Student: The target is dihydropteridine reductase from Ecdysozoa.

Its sequence is: MLFLELHYTISETSFIALIKTTKASMLRFATVWVGSIDLVPNEEADSNITVDKDATWEGQTQSVMSDLQKILGDEKLDAIFNVAGGWAGGNAKNKDFQKNSELMWKQSVWSSAIAAQASGKYLKEGGIITLPGAQPALEGTPGMIGYGMAKAAVHQLAKSLAAEGSGLPTGATAVAILPITLDTPMNRKWMPKADHSTWTSLDFIAELFLKWTKGEDRPKSGSLVQLVTKDNKTELVID

The starting minibinder is: GKEVLRRVLEEALQEWRDLGFDEESLEEARQAIIADDLTDEEKMFLYYLSQDVVKALRREGYTEFDFEDVAEFVDEYFRNQ

A model of the two together, with the target as the first chain:
């Protein structure tokens, strides 16, 4: 139940997953509430916050924070996982350079700033926030400059949230997840020539996020956590 | 010129078809390009297809087409099918 619900939410959302755990009283089992912030509702989530893609950054933020207040009231979250995707190619001569750079900024930086503000108000002490980095953005990305800029900004945000005075609650962990390619049905459909044994499974990520929600085996706050897969085995490479 | 780009692109597309990338998927890509509404996976497909074309051009000794030249031709090709 818990693993499948988290796995499905991660695989289907393009924005933010919100996690709240509670113990079943007499049985001492944790129950999981899953919220989704996305452009469309997620049927597997317990609550949905829908974002207007045409709104301003401020408008999206205000709408999300208002909906969080209605849904959570005084309650707090154990975890906030920003898994917002996005990819755009192009070098400095590309005719769509400005358009693609703006798109990447909205998909990665706007979403991550919203997740950061939500974590400042609604993340529990000792909670965790993850942000959607990218392993290629640890170096220059001359064929996908807008992508690299946005992902580098996300990496900087993770470091900033981990620093004292960031506004996160005491003991919170903030990290960026740096995958290369995720193993999804759509990626397999559209990239049949790629070596799929180097792709990171969604099961691995769901298990990782579940452990971290429980406070187990967390990286140091501020880490850029690279997901490196070889022969269908994923390892974490942490700076 | 464009004759080389078209031939090499069509050869690359045949390799993709041989891997099971059917005409329905090509039509999906074409419609997404026309609508300017590509999914991330469709964008990655066009990127890797363009890389394949560049690699094939280099193997034949052509060096005058950079990645962006090829990417623009691929876009035009799908719009005109």
């Amino acid at each position: 139940m818990l693993f499948l619900e988290l796995h499905y939410t991660i695989s289907e959302t393009s924005f933010i997953a919100l996690i709240k755990t509670t113990k079943a009283s007499m049985l001492r089992f944790a129950t999981v509430w899953v919220g989704s912030i996305d452009l469309v509702p997620n049927e597997e989530a317990d609550s949905n916050i829908t974002v207007d893609k045409d709104a301003t950054w401020e408008g999206q933020t205000q709408s999300v924070m208002s909906d969080l207040q209605k849904i959570l009231g005084d309650e707090k979250l154990d975890a906030i996982f920003n898994v917002a995707g996005g990819w755009a190619g192009g070098n400095a001569k590309n005719k769509d350079f400005q358009k693609n750079s703006e798109l990447m900024w909205k998909q990665s930086v706007w979403s991550s700033a919203i997740a950061a503000q939500a974590s400042g108000k609604y993340l529990k002490e000792g909670g965790i926030i993850t942000l959607p980095g990218a392993q290629p953005a640890l170096e220059g990305t001359p064929g996908m400059i807008g992508y690299g800029m946005a992902k580098a900004a996300v990496h900087q945000l993770a470091k900033s949230l981990a620093a004292e005075g960031s506004g996160l609650p005491t003991g919170a962990t903030a990290v960026a997840i740096l995958p290369i390619t995720l193993d999804t049905p759509m990626n397999r459909k559209w990239m049949p020539k790629a070596d799929h044994s180097t792709w990171t499974s969604l099961d691995f990520i769901a298990e990782l996020f579940l452990k971290w929600t429980k406070g187990e085996d967390r990286p140091k706050s501020g880490s850029l956590v690279q997901l490196v897969t070889k022969d269908n085995k994923t390892e974490l490479v942490i700076d | 010129g464009k004759e080389v780009l078209r031939r090499v692109l069509e050869e690359a597309l045949q390799e993709w078809r041989d891997l099971g990338f059917d005409e329905e998927s090509l039509e999906e890509a074409r419609q997404a390009i026309i609508a300017d509404d590509l999914t991330d996976e469709e964008k990655m497909f066009l990127y890797y297809l363009s890389q394949d074309v560049v690699k094939a051009l280099r193997r034949e000794g052509y060096t005058e087409f950079d990645f962006e030249d090829v990417a623009e031709f691929v876009d035009e090709y799908f719009r005109n099918q």

Every structure and binding outcome here comes from computation, and none from measurement.

What does leucine in place of binder Glu68 do?

Tutor: Glu68 lies in helix 4, and its partners are unknown because the starting binder has no reliable placement on the target. The variant ranks worse. It cannot be placed either, so contacts offer no explanation.

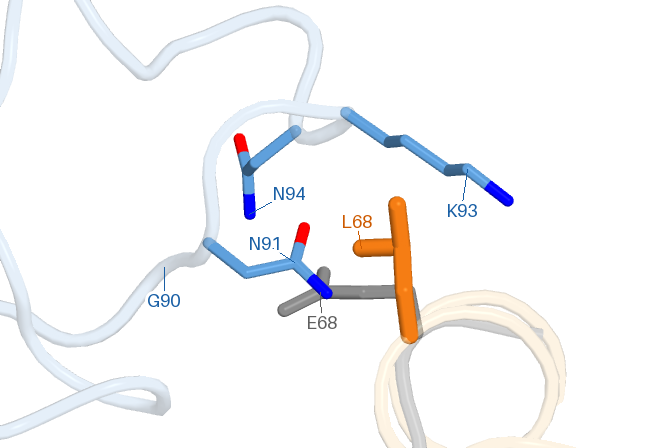
Leucine (new, orange) in place of binder Glu68 (old, gray), with target Gly90, Asn91, Lys93 and Asn94 in blue. In every panel, a dashed line is a polar contact in that particular model; the description keeps to bonds found in a majority of the models.

Student: And glycine in place of Glu68?

Tutor: This scores below the parent sequence, with the pose still uncertain. Glycine can loosen a helix, but since leucine also underperforms, losing the glutamate itself may matter.

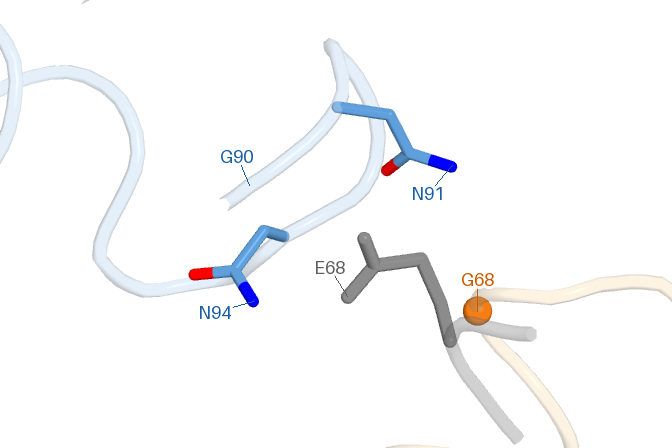
Glycine in place of binder Glu68, with target Gly90, Asn91 and Asn94.

Student: What about asparagine in place of binder Asp36?

Tutor: That removes a charge from a loop residue with no assignable contacts. Predicted binding is essentially unchanged, and the placement stays unresolved.

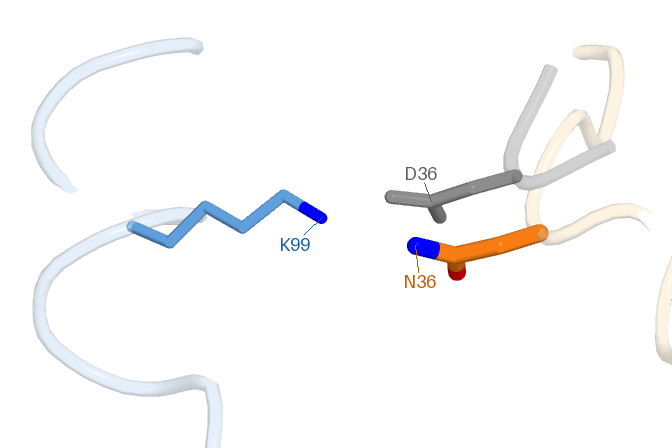
Asparagine in place of binder Asp36, with target Lys99.

Student: How does aspartate in place of binder Glu41 fare?

Tutor: Glu41 is in helix 3, its partners likewise uncertain. The predicted effect is negative. The side chain is shorter with the same charge, but there is no dependable pose to interpret.

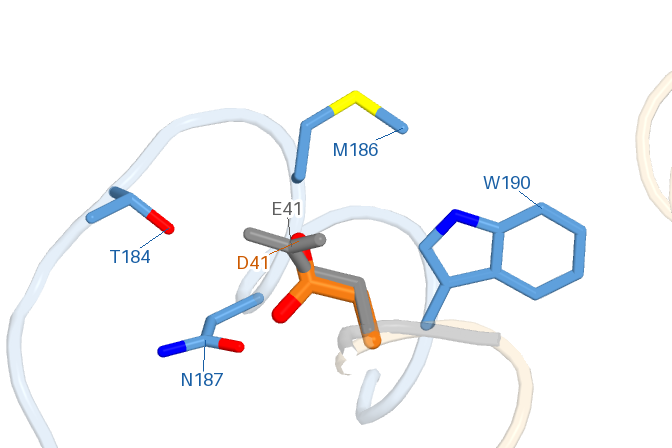
Aspartate in place of binder Glu41, with target Thr184, Met186, Asn187 and Trp190.

Student: And phenylalanine in place of Glu41?

Tutor: It ranks about level with the parent sequence. Trading the acid for an aromatic ring leaves the binder's position unsettled.

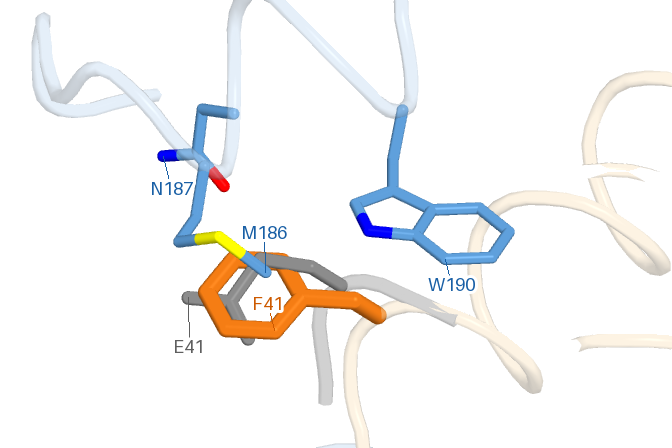
Phenylalanine in place of binder Glu41, with target Met186, Asn187 and Trp190.

Student: What happens with serine in place of binder Asp40?

Tutor: Asp40, also in helix 3, has no contacts that can be trusted. Predicted binding is greatly improved, and this variant becomes the parent sequence. The binder now has a defined pose, with Ser40 resting against target Gly86 and Trp87 and hydrogen bonding to the Trp87 backbone. A small, neutral hydroxyl probably fits against this loop where a carboxylate would be costly to bury.

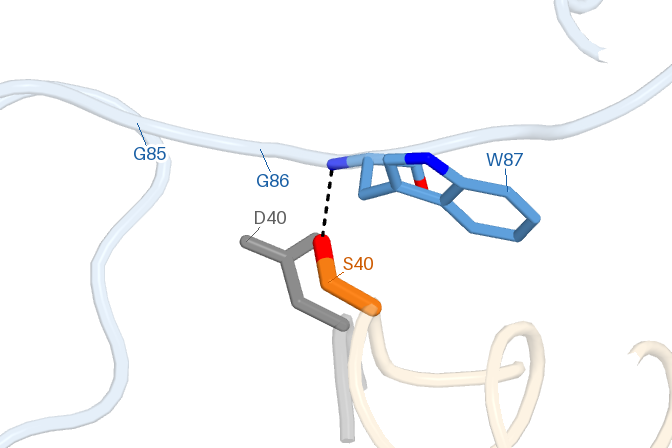
Serine in place of binder Asp40, with target Gly85, Gly86 and Trp87.

Student: What about glutamine in place of binder Lys43?

Tutor: Lys43, in helix 3, lies against target Trp87 and Ala88. The variant underperforms in silico. Glutamine keeps both contacts and adds a hydrogen bond to the backbone of target Gly89. However, binder Glu68 loses its packing with target Asn94, and binder Asp36 and Arg79 approach like charges, target Asp96 and Lys95 respectively. Removing the positive charge may shift the binder unfavorably.

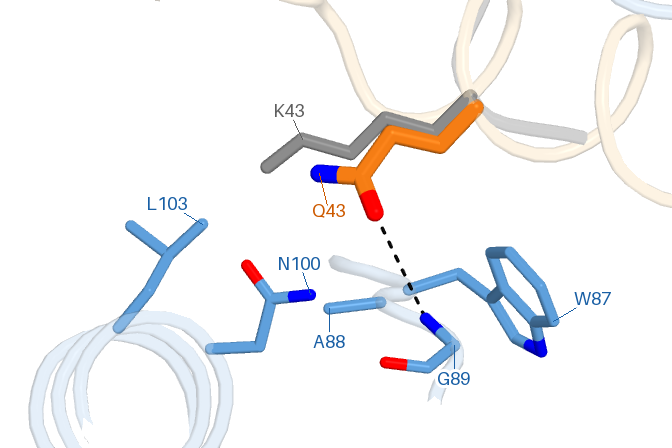
Glutamine in place of binder Lys43, with target Trp87, Ala88, Gly89, Asn100 and Leu103.

Student: And tyrosine in place of binder Phe45?

Tutor: Phe45 extends from helix 3 to meet target Trp190. Tyrosine scores far below the parent sequence, and the binder can no longer be placed reliably. Perhaps this nonpolar contact has neither room nor a partner for the added hydroxyl.

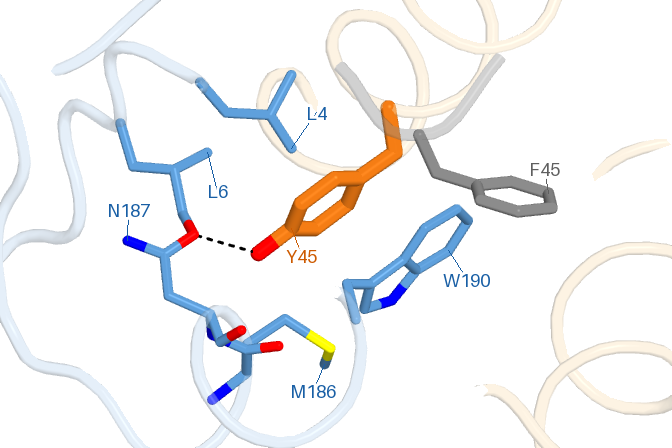
Tyrosine in place of binder Phe45, with target Leu4, Leu6, Met186, Asn187 and Trp190.

Student: What does alanine in place of binder Leu19 do?

Tutor: Leu19, in helix 1, touches target Lys193. The variant ranks better, so Ala19 is carried forward. Alanine still touches Lys193, which suggests that leucine's extra bulk is unnecessary, though the contacts alone do not explain the gain.

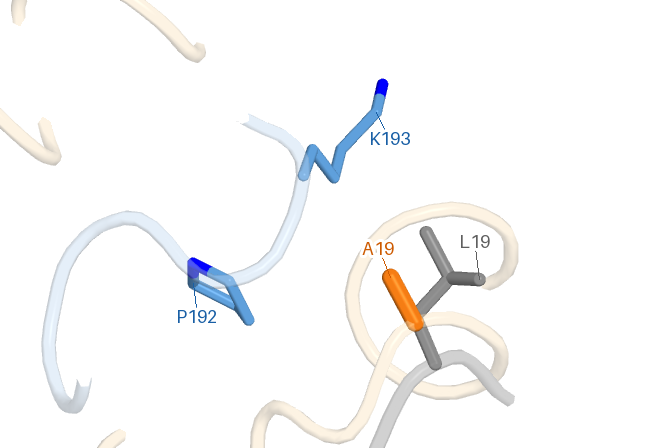
Alanine in place of binder Leu19, with target Pro192 and Lys193.

Student: How about glycine in place of binder Met44?

Tutor: From helix 3, Met44 reaches both target Trp87 and Met191. Predicted binding is reduced. Glycine only grazes Trp87 and loses Met191, probably leaving a gap in the hydrophobic packing, and it may also weaken the helix.

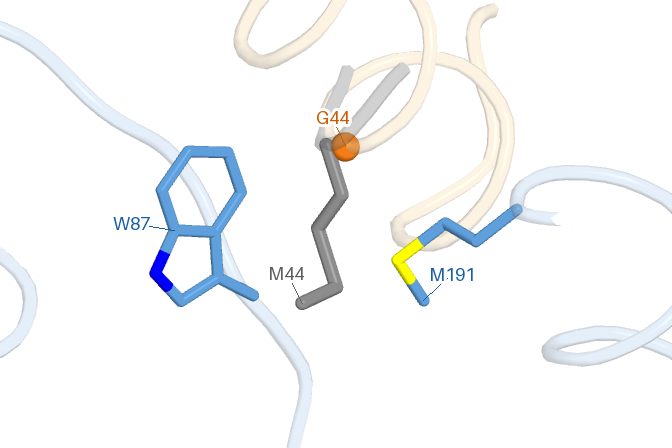
Glycine in place of binder Met44, with target Trp87 and Met191.

Student: And lysine in place of binder Glu28?

Tutor: Glu28, in helix 2, forms a salt bridge with target Lys189 and leans on target Trp190. The predicted effect is strongly negative. Lysine retains the tryptophan contact but loses the salt bridge, so the likely cost is replacing an attractive charge pair with two positive groups.

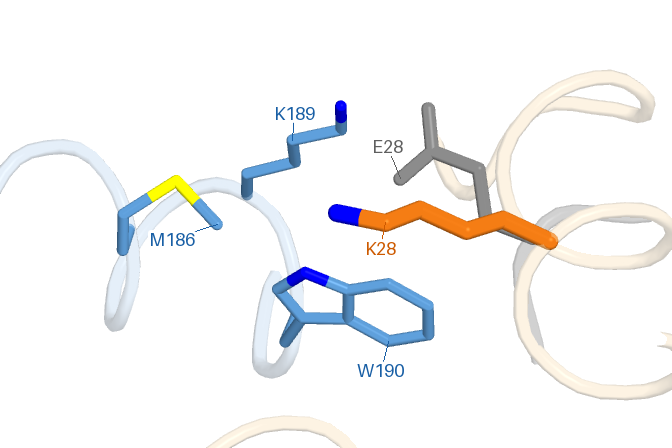
Lysine in place of binder Glu28, with target Met186, Lys189 and Trp190.

Student: What follows from aspartate in place of binder Tyr48?

Tutor: Tyr48, in helix 3, sits against target Met191. The variant scores about the same, and the parent sequence keeps tyrosine. Aspartate hardly reaches Met191, suggesting that this particular contact contributes little.

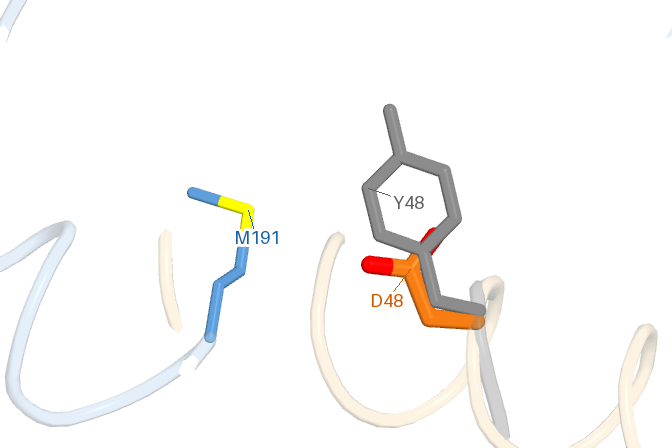
Aspartate in place of binder Tyr48, with target Met191.

Student: What about arginine in place of binder Lys43?

Tutor: The lysine contacts target Trp87 and Ala88. Predicted binding is about unchanged, so lysine stays. Arginine makes the same contacts. Taken with the glutamine variant, this suggests a preference for a long, positively charged side chain.

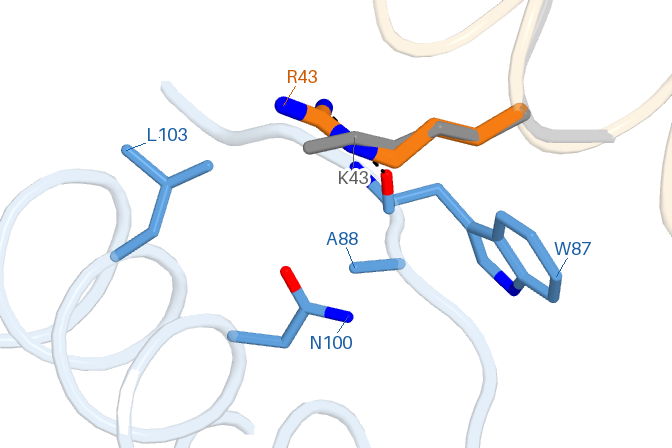
Arginine in place of binder Lys43, with target Trp87, Ala88, Asn100 and Leu103.

Student: And isoleucine in place of binder Phe21?

Tutor: Phe21 is a loop residue nestled against target Trp190 and Pro192. Isoleucine outperforms it in silico and joins the parent sequence. Both contacts persist, and binder Ala19 now also reaches Pro192. A smaller hydrophobic side chain may let this part of the binder settle closer.

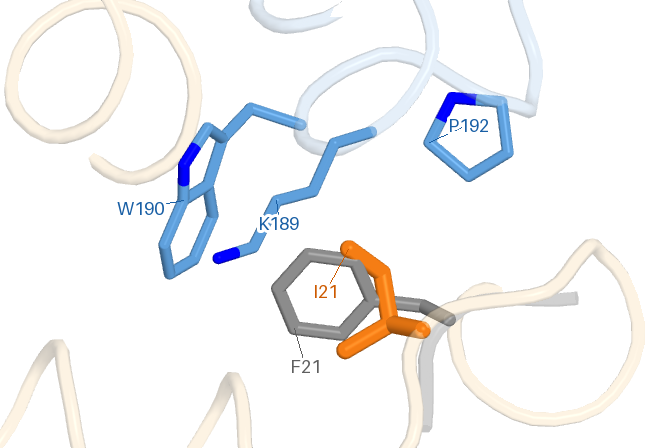
Isoleucine in place of binder Phe21, with target Lys189, Trp190 and Pro192.

Student: How does tryptophan in place of binder Ser25 fare?

Tutor: Ser25, in helix 2, touches target Trp190. This mutation ranks worse. Tryptophan keeps that contact and adds one with target Lys189, but its large ring may crowd a spot better suited to a small residue.

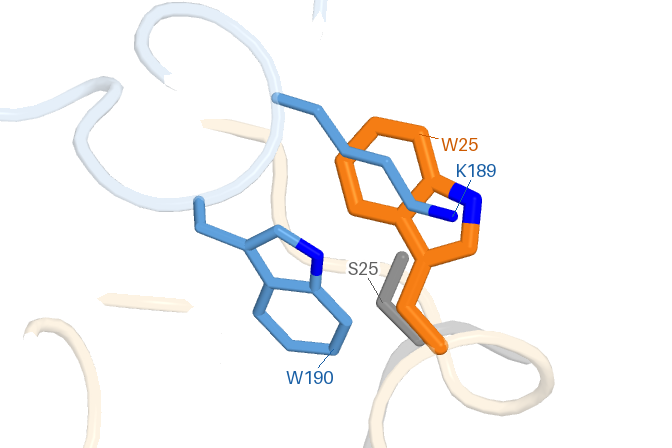
Tryptophan in place of binder Ser25, with target Lys189 and Trp190.

Student: What does aspartate in place of binder Glu41 do in the current parent sequence?

Tutor: Here Glu41 fits against target Met186, Asn187 and Trp190. The variant scores below the parent sequence. Aspartate keeps Met186 and Trp190 but loses Asn187. Elsewhere, binder Ile21 parts from target Pro192, while binder Trp16 gains target Met191. Reach may matter more than charge, since aspartate underperforms in both backgrounds and phenylalanine is neutral in the starting one.

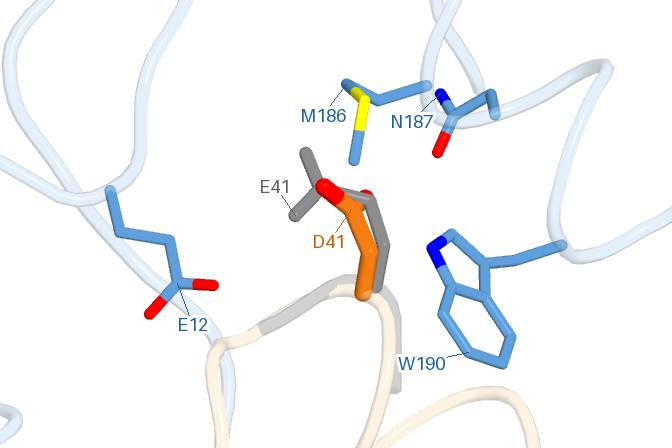
Aspartate in place of binder Glu41, with target Glu12, Met186, Asn187 and Trp190.

Student: And leucine in place of binder Ile21?

Tutor: Ile21 contacts target Trp190 and Pro192. The predicted effect is roughly neutral, and isoleucine is retained. Leucine touches only Trp190, so a medium-sized aliphatic group seems to matter more here than direct contact with Pro192.

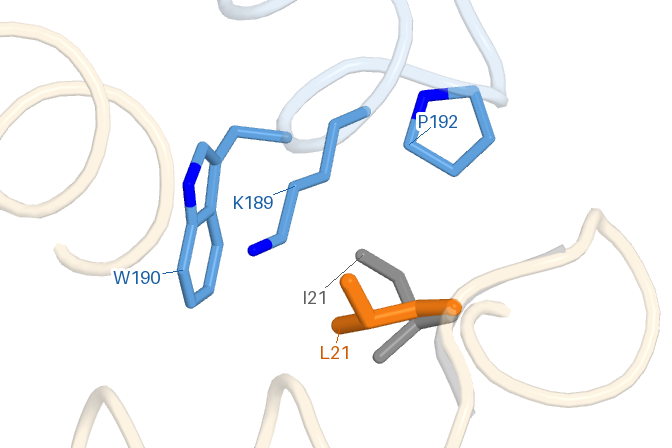
Leucine in place of binder Ile21, with target Lys189, Trp190 and Pro192.

Student: Which variant ranks best overall?

Tutor: The one with serine in place of Asp40, alanine in place of Leu19 and isoleucine in place of Phe21. It ranks far better than the starting binder, and its interface is predicted with confidence.

Its sequence is: GKEVLRRVLEEALQEWRDAGIDEESLEEARQAIIADDLTSEEKMFLYYLSQDVVKALRREGYTEFDFEDVAEFVDEYFRNQ

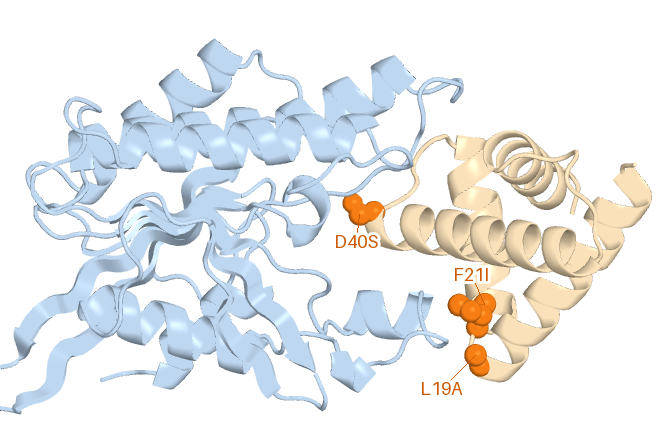
The whole final complex, with the target pale blue, the binder pale orange and the side chains that differ from the start as orange spheres.

Student: What does this target want from a binder?

Tutor: The predictions favor close packing around two target tryptophans. At Trp87, they favor a small hydrogen-bonding residue like binder Ser40, lysine or arginine at binder position 43, and a substantial hydrophobic side chain like binder Met44, which also reaches target Met191.

Around target Trp190, the favored binder residues are phenylalanine at 45, isoleucine or leucine at 21, a small residue at 25, a side chain with glutamate's reach at 41, and glutamate at 28 to pair with target Lys189. Nearby, a compact binder Ala19 suits target Pro192 and Lys193, while binder position 48 appears tolerant.

The modelled interface also has salt bridges from binder Glu15 and Asp52 to target Lys193, from binder Asp66 to target Lys93, and from binder Asp36 to target Lys99, though no variant tests them in a well-defined pose. Binder Glu68 hydrogen bonds to target Asn94 and is favored over leucine or glycine in the starting background.

On the binder, the predictions argue most strongly against aspartate at 40, tyrosine at 45 and charge reversal at 28. They also disfavor shortening 41, neutralizing 43, stripping the side chain from 44 and putting a bulky ring at 25.